The surface this binder covers is a patch of exposed phenylalanines on the target's strands, bordered by lysines, aspartates and an arginine-bearing loop. The target is a cold-shock DNA-binding domain protein from Anaerococcus, and the binder is a nanobody of 122 residues. Every structure and outcome here is computed rather than measured.

Target sequence: MKMEGKVKFFDNKKGFGFIESESGDYFFHYSEIISDKVYKTIENGARVEFDVKDFGRGDTAFNVKKRS

Starting nanobody: DVQLVESGGGLVQPGGSLRLSCAASGFTIDDNMTGWFRQAPGKEREFIGAIYGEGDLTFYAVSVKGRFTISRDNSKNTLYLQMNSLRPEDTAVYYCAASEKPPRYWGDFDYWGQGTLVTVSS

In silico complex, binder last:
């Protein structure tokens, strides 16, 4: 399920963050960031799209991709 | 030896308020991700919210945003959940959780409390 939001917070050192959306805040791990770079990071405030998987992880974002 | 102990659960009427506490020992909450979860009878455990970072940045599930407030007192090594405008659907066992390592998803926390029951009943 594709969702849109804005990165509320990303900790580059610990590698996780949260996305703010109309449906609430979603947690994501750095490994879910879609990027060609070796070190996957994303700036606070970035507009993103992401998937939400309901396998007991309903508030976790996956496949986080920065939008233009 | 890490221990999280929740307290403050009980019976409250709809529209009421209740404050939960989570006392931590064997581990310091100020540099770690800590948060609250709940599990209603017959349902999967649900993420409520978390607090992290030097600025006490908070994150909430949509079901509780605007009604619940997470805070902590690092000098007491204690996490709090202020619940306002309570509804019958908030009835659940409430758990605090903490992680020294970044979790990969909401259920990947290292430490969990035993839970405290909150019943919201008319």
């Amino acid at each position: 399920m594709k969702m849109e939001g804005k990165v509320k917070f990303f900790d580059n050192k610990k590698g996780f963050g949260f996305i703010e959306s109309e449906s609430g805040d979603y947690f994501f791990h750095y490994s879910e960031i879609i990027s060609d770079k070796v070190y996957k990071t994303i700036e606070n405030g970035a507009r993103v799209e992401f998937d939400v998987k309901d396998f007991g992880r309903g508030d976790t974002a996956f496949n986080v991709k920065k939008r233009s | 030896d890490v221990q999280l102990v929740e307290s403050g659960g009980g019976l409250v009427q709809p529209g009421g308020s209740l404050r939960l506490s989570c006392a931590a020992s064997g581990f310091t909450i100020d540099d770690n991700m800590t948060g609250w979860f709940r599990q209603a009878p017959g349902k999967e455990r649900e993420f409520i919210g978390a607090i992290y970072g030097e600025g006490d940045l908070t994150f909430y599930a949509v079901s509780v945003k605007g009604r619940f407030t997470i805070s902590r007192d690092n000098s007491k090594n204690t996490l709090y959940l202020q619940m306002n405008s309570l509804r019958p659907e908030d009835t659940a066992v409430y758990y605090c959780a903490a992680s020294e390592k970044p979790p990969r998803y909401w259920g990947d926390f290292d430490y969990w409390g035993q839970g405290t029951l909150v019943t919201v009943s008319s």

Numbering runs sequentially along each chain and follows no antibody scheme. Target residues are always introduced as such, and all others belong to the binder.

At the start, M33 of CDR1 lies against target F16 and F18. In CDR2, Y52, L57 and F59 gather around target F9, while nearby framework residue Y60 forms a backbone-to-backbone hydrogen bond with target D25. CDR3 reaches from target K14 across target F27 and H29 to the loop holding target R57, D59 and T60.

Q: Should W106L go into the affinity-maturation round?

A: Yes; it is predicted to boost binding, and it becomes the running best. W106 in CDR3 rests against target D59 and makes a backbone hydrogen bond to target T60. Leucine keeps both and also reaches target F27, suggesting that a smaller, branched hydrophobic side chain fits better beside that ring. Elsewhere, Y52 stops pressing against target K14, and P102 leaves target F16.

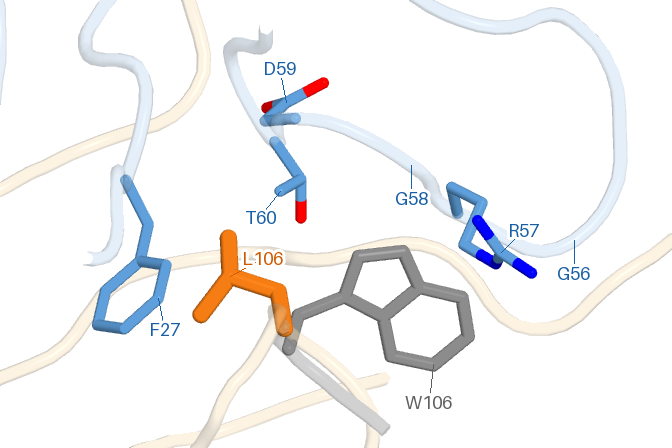
W106L beside target F27, R57, D59 and T60, with the old side chain in gray, the new one in orange and target residues in blue. Here and below, any dashes link polar atoms that lie close in one sampled model; the discussion ignores those that don't recur across predictions.

Q: How should the variant with M33F and D56G be ranked against the running best?

A: Below it in predicted binding, so neither edit is kept. M33 now touches target F16, F18 and F27, whereas phenylalanine misses target F16. The backbone hydrogen bond from D31 to target K14 also goes. A rigid ring may fit this spot less well than a flexible chain. Position 56 has no lasting contact either way, but glycine could contribute by loosening CDR2.

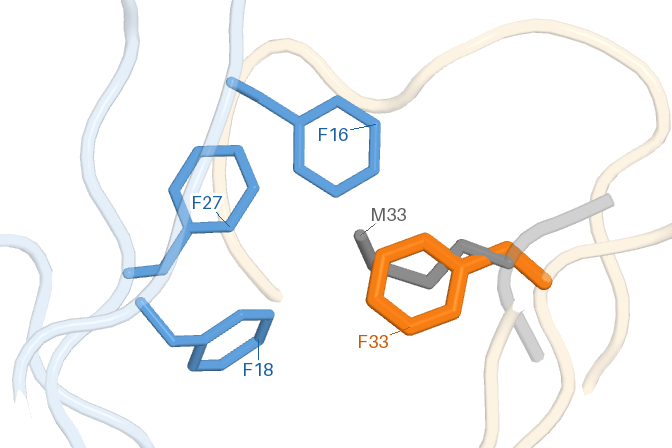
M33F with target F16, F18 and F27.

Q: Is binding to the target lower or higher after Y52M and F59Q?

A: Lower, by prediction, and the running best stands. Y52 lies against target F9 and F16 and hydrogen-bonds to target D11, while F59 touches target K8, F9, F18 and D25. The variant cannot be placed reliably on the target, so its contacts are unknown. Removing both rings plausibly takes away much of CDR2's fit to the aromatic patch.

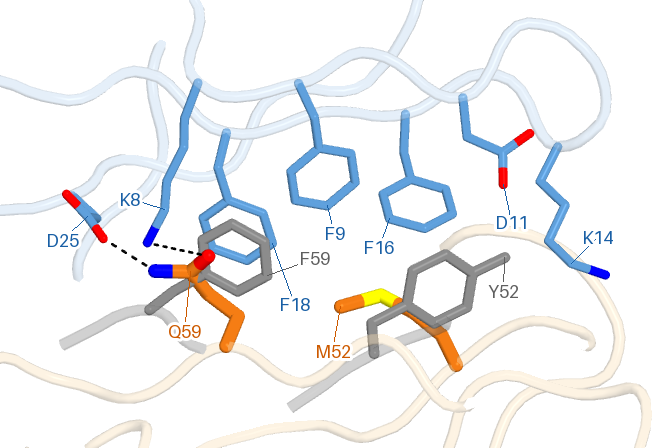
Y52M and F59Q with target K8, F9, D11, F16, F18 and D25.

Q: Which direction does affinity move with P103L and Y105F?

A: Upward, as modelled, and both edits are carried forward. Leucine at 103 meets target F27, as proline does. Y105 rests on target R57 and T60, but phenylalanine only grazes target F27 and R57. Contacts also disappear between D31 and target K14, M33 and target F27, and R104 and target H29. These changes do not explain the gain, though replacing proline may let CDR3 settle more comfortably.

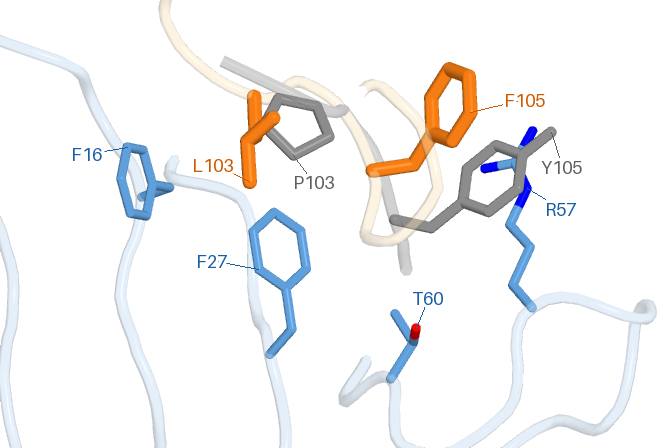
P103L and Y105F with target F16, F27, R57 and T60.

Q: Do K101G and F109M make this binder stickier to the target?

A: Yes, it is predicted to be stickier, and both join the running best. K101 has no stable contact, and glycine just brushes target K14 and F16. Position 109 has no steady partner before or after. The neighbours gain more: L103 reaches target F16, R104 regains target H29, and F105 settles on target T60. CDR3 may be seating more closely, although this step cannot separate the two edits.

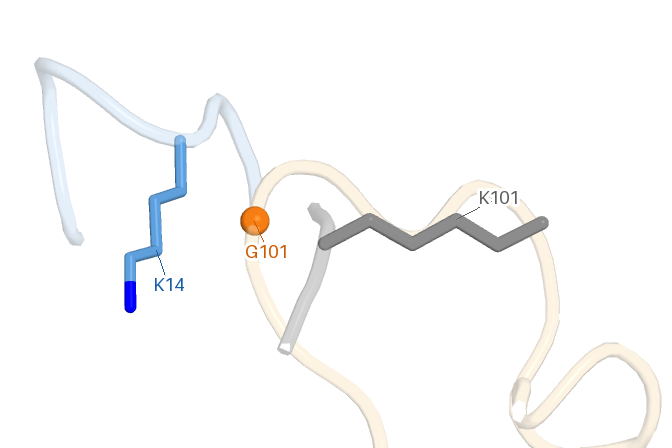
K101G near target K14.

Q: Does L106N strengthen how the binder holds onto the target?

A: No, predicted binding gets far weaker, and leucine stays. In the running best, L106 sits against target F18, F27 and D59. The asparagine variant yields no trustworthy bound structure. The two side chains are similar in size, so the likely problem is a polar amide in a place lined by aromatic rings.

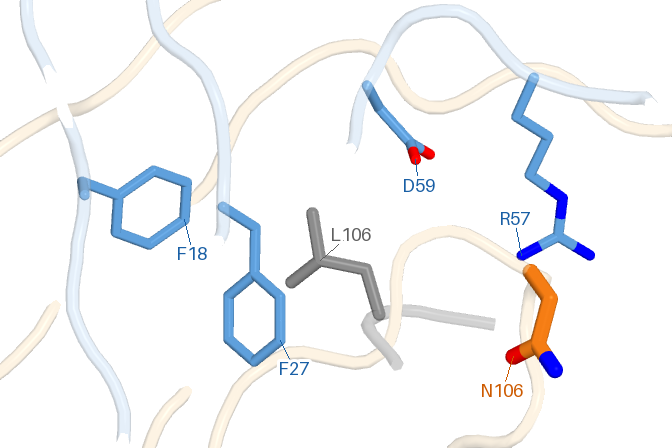
L106N, laid onto the earlier design's pose, with target F18, F27, R57 and D59.

Q: Should Y52W and F59V go into the affinity-maturation round?

A: No; they are expected to undermine binding. Tryptophan at 52 keeps target F9 but loses target F16, along with the tyrosine's hydrogen bonds to target D11 and K14. Valine at 59 retains target K8, F18 and D25 but falls short of target F9. In CDR3, F105 leaves target T60 and F62, and L106 leaves target F18. The tyrosine's hydroxyl, the phenylalanine's reach or both probably matter.

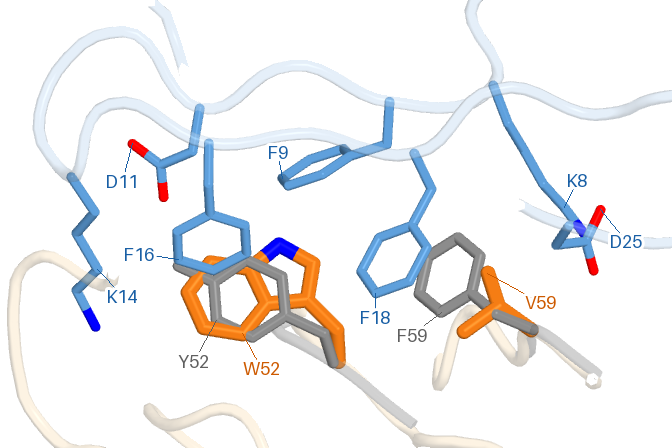
Y52W and F59V with target K8, F9, D11, K14, F16 and F18.

Q: How should the variant with T58W and F59Y be ranked against the running best?

A: Far below it in computed binding, and both edits are dropped. Position 58 keeps its backbone hydrogen bond to target K8, and Y59 touches the same residues as F59. Only the contact between framework F47 and target F18 is lost, which hardly accounts for so large a fall. The bulky tryptophan or the added hydroxyl may be hard to accommodate at this end of CDR2.

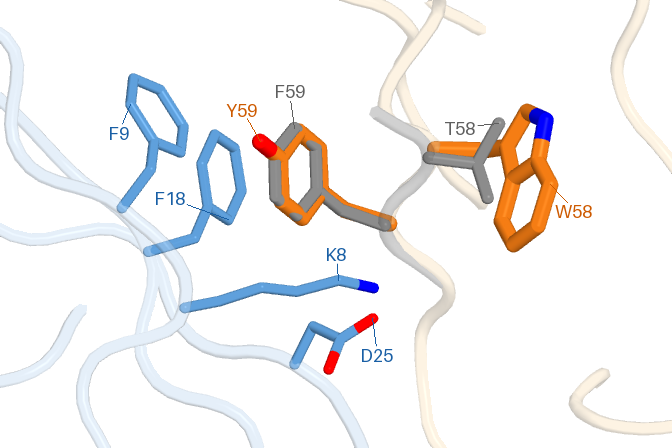
T58W and F59Y with target K8, F9, F18 and D25.

Q: Is binding lower or higher after G101E and F105G?

A: Neither; the prediction is essentially the same, and the running best is unchanged. Glutamate at 101 gives up glycine's light touch on target K14 and F16. Glycine at 105 loses target T60 and F62 and merely skims target F27, while L106 parts from target F18. Unless the edits offset each other, the ring at 105 contributes less than its contacts suggest.

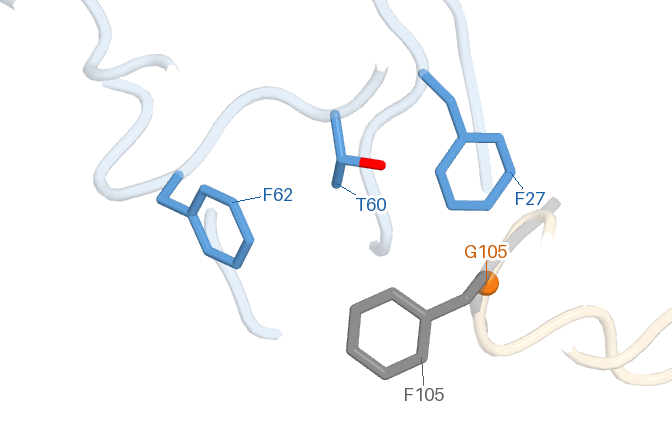
F105G with target F27, T60 and F62.

Q: Which direction does affinity move with L57R?

A: Nowhere; predicted affinity stays put, and L57 is retained. Arginine lies against target F9 just as leucine does, and D31 recovers its backbone hydrogen bond to target K14. The hydrocarbon stem of arginine can probably stand in for leucine while its charged tip remains in water.

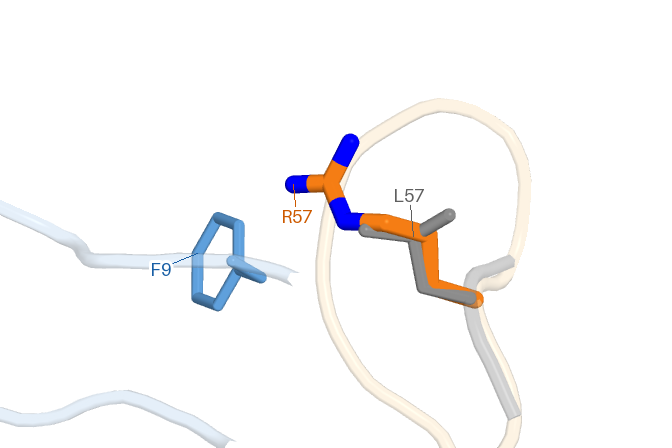
L57R beside target F9.

Q: Does F105Y make this binder stickier to the target?

A: No, it is modelled as about equally sticky, so F105 remains. Tyrosine keeps target T60 and F62 and adds target R57, and R104 gains a salt bridge to target E32. Such contacts may be too exposed to water to add much. This reversal also hints that the earlier gain from P103L and Y105F owes more to the leucine, though the loop has changed since.

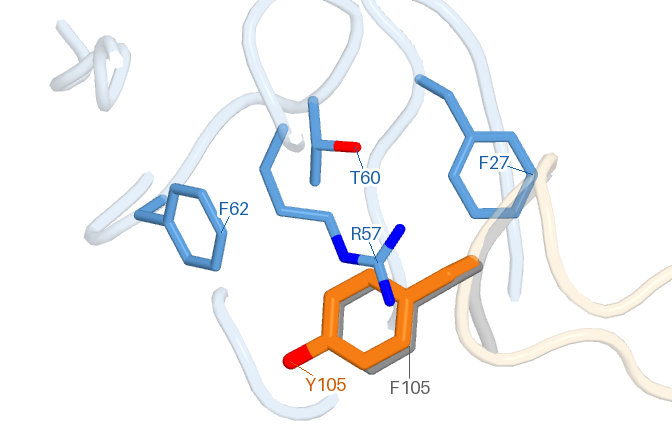
F105Y with target F27, R57, T60 and F62.

Q: Do T58E and G101D strengthen the binder's hold on the target?

A: No, the computed hold gets much weaker, and neither is kept. E58 preserves the backbone hydrogen bond to target K8, and D101 loses glycine's faint contacts. F47 leaves target F18, L103 shifts from target F27 to target H29, and R104 loses that histidine. Meanwhile, K65 forms a salt bridge with target D25 and P102 meets target F16.

Since glutamate at 101 is tolerated alongside F105G, and both steps that replace T58 fare very badly, suspicion falls on position 58. Threonine's branched side chain may steady the local strand, but no variant changes it alone.

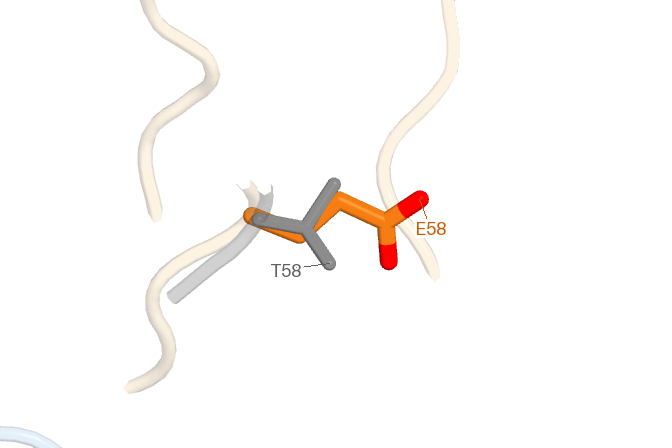
T58E, with no target residue close enough to be drawn.

Q: Should L103P and L106P go into the affinity-maturation round?

A: No; they are predicted to undermine binding severely. Proline at 103 still meets target F16 and F27. Proline at 106 keeps target F27 but loses target F18 and D59, and F105 comes away from target T60 and F62. Proline has less reach than leucine and restricts the backbone, so the pair may hold CDR3 in a shape that covers the patch poorly.

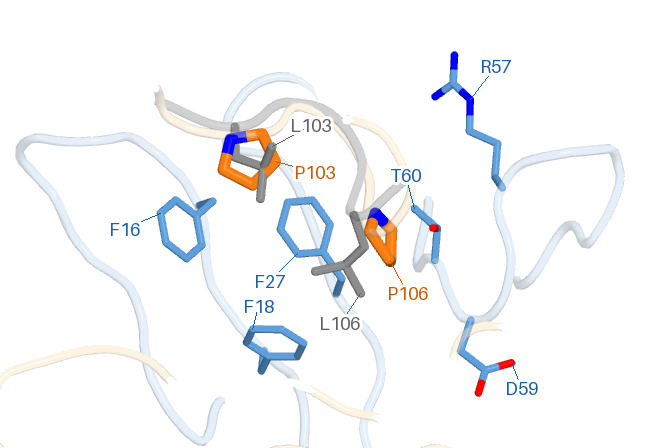
L103P and L106P with target F16, F18, F27, D59 and T60.

Q: How should the variant with N32A and M33L be ranked against the running best?

A: Above it in predicted binding, and both CDR1 edits are adopted. N32 only brushes target K14, and alanine has no steady contact. Leucine at 33 covers target F16 and F18, as methionine does. Around them, D31 and E100 gain backbone hydrogen bonds to target K14, and Y52 closes against target D11. Leucine may offer similar coverage with less flexibility, or alanine may help the loops settle around the target lysine; the credit cannot be divided.

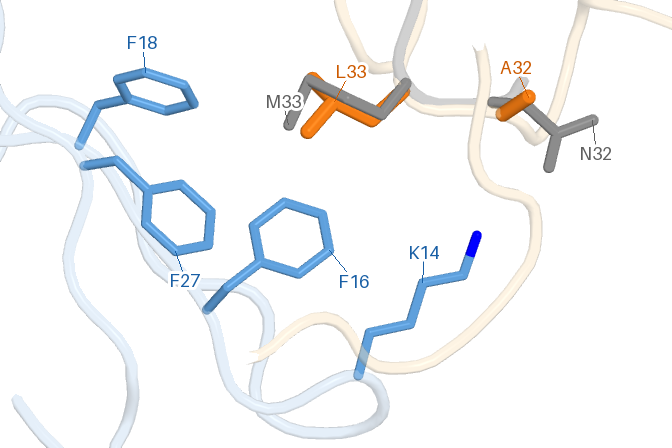
N32A and M33L with target K14, F16, F18 and F27.

Q: Is binding lower or higher after E54D and P102G?

A: Neither; modelled binding is much the same, and the edits are not carried forward. Position 54 has no persistent contact with either acidic side chain. P102 leans on target K14, which glycine scarcely reaches. That packing appears dispensable, at least in this pairing.

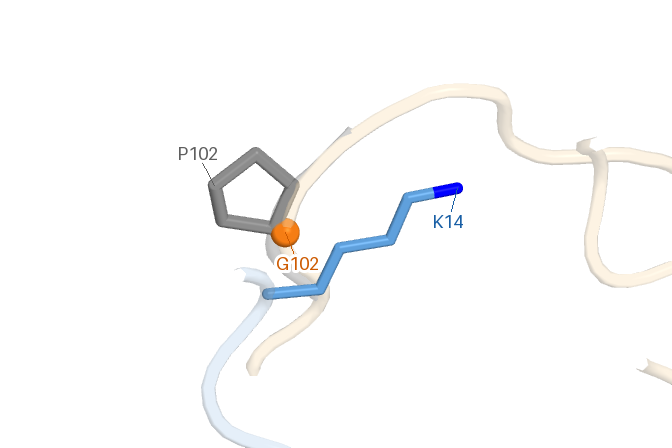
P102G near target K14.

Q: Which direction does affinity move with G107A?

A: It is expected to stay put, and G107 remains. Neither glycine nor alanine makes a lasting contact with the target, so this part of CDR3 seems to have room for a methyl group without gaining from it.

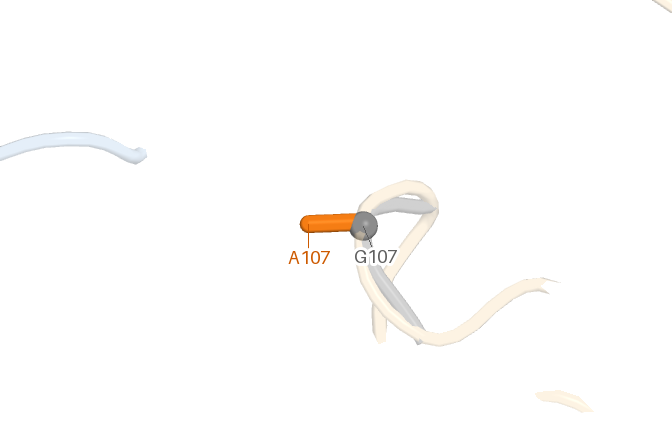
G107A, with no target residue near enough to be shown.

The overall best design carries N32A, M33L, K101G, P103L, Y105F, W106L and F109M. Its predicted binding is far better than that of the starting nanobody, and its interface is modelled with moderate confidence.

Final nanobody: DVQLVESGGGLVQPGGSLRLSCAASGFTIDDALTGWFRQAPGKEREFIGAIYGEGDLTFYAVSVKGRFTISRDNSKNTLYLQMNSLRPEDTAVYYCAASEGPLRFLGDMDYWGQGTLVTVSS

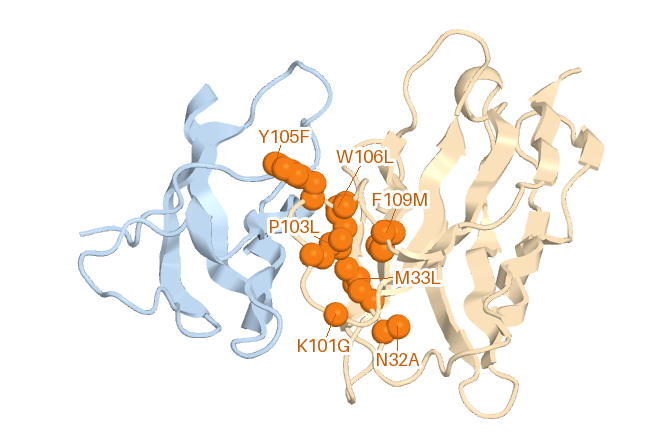
The whole final complex, with the target in pale blue, the binder in pale orange and side chains that differ from the start as orange spheres.

On this target, the predictions favor a binder that covers the phenylalanine patch with well-fitted hydrophobic side chains and makes hydrogen bonds around its rim. Leucine is favored at 33 against target F16 and F18, at 103 against target F27, and at 106 against target F18, F27 and D59. The case is clearest at 106, where single edits put leucine ahead of tryptophan and far ahead of asparagine.

In CDR2, they favor tyrosine at 52, which combines ring packing on target F9 and F16 with hydrogen bonds to target D11 and K14, along with threonine at 58 and phenylalanine at 59. Framework F47 adds cover over target F18, and backbone hydrogen bonds to target K8, K14 and D25 line the edge. Positions 54, 57, 102, 105 and 107 appear tolerant of the substitutions tried.

The predictions argue against a polar side chain at 106, prolines together at 103 and 106, and replacing the Y52 and F59 pair. With less certainty, because each comes with another edit, they also disfavor an aromatic ring at 33 and a bulky or acidic side chain at 58.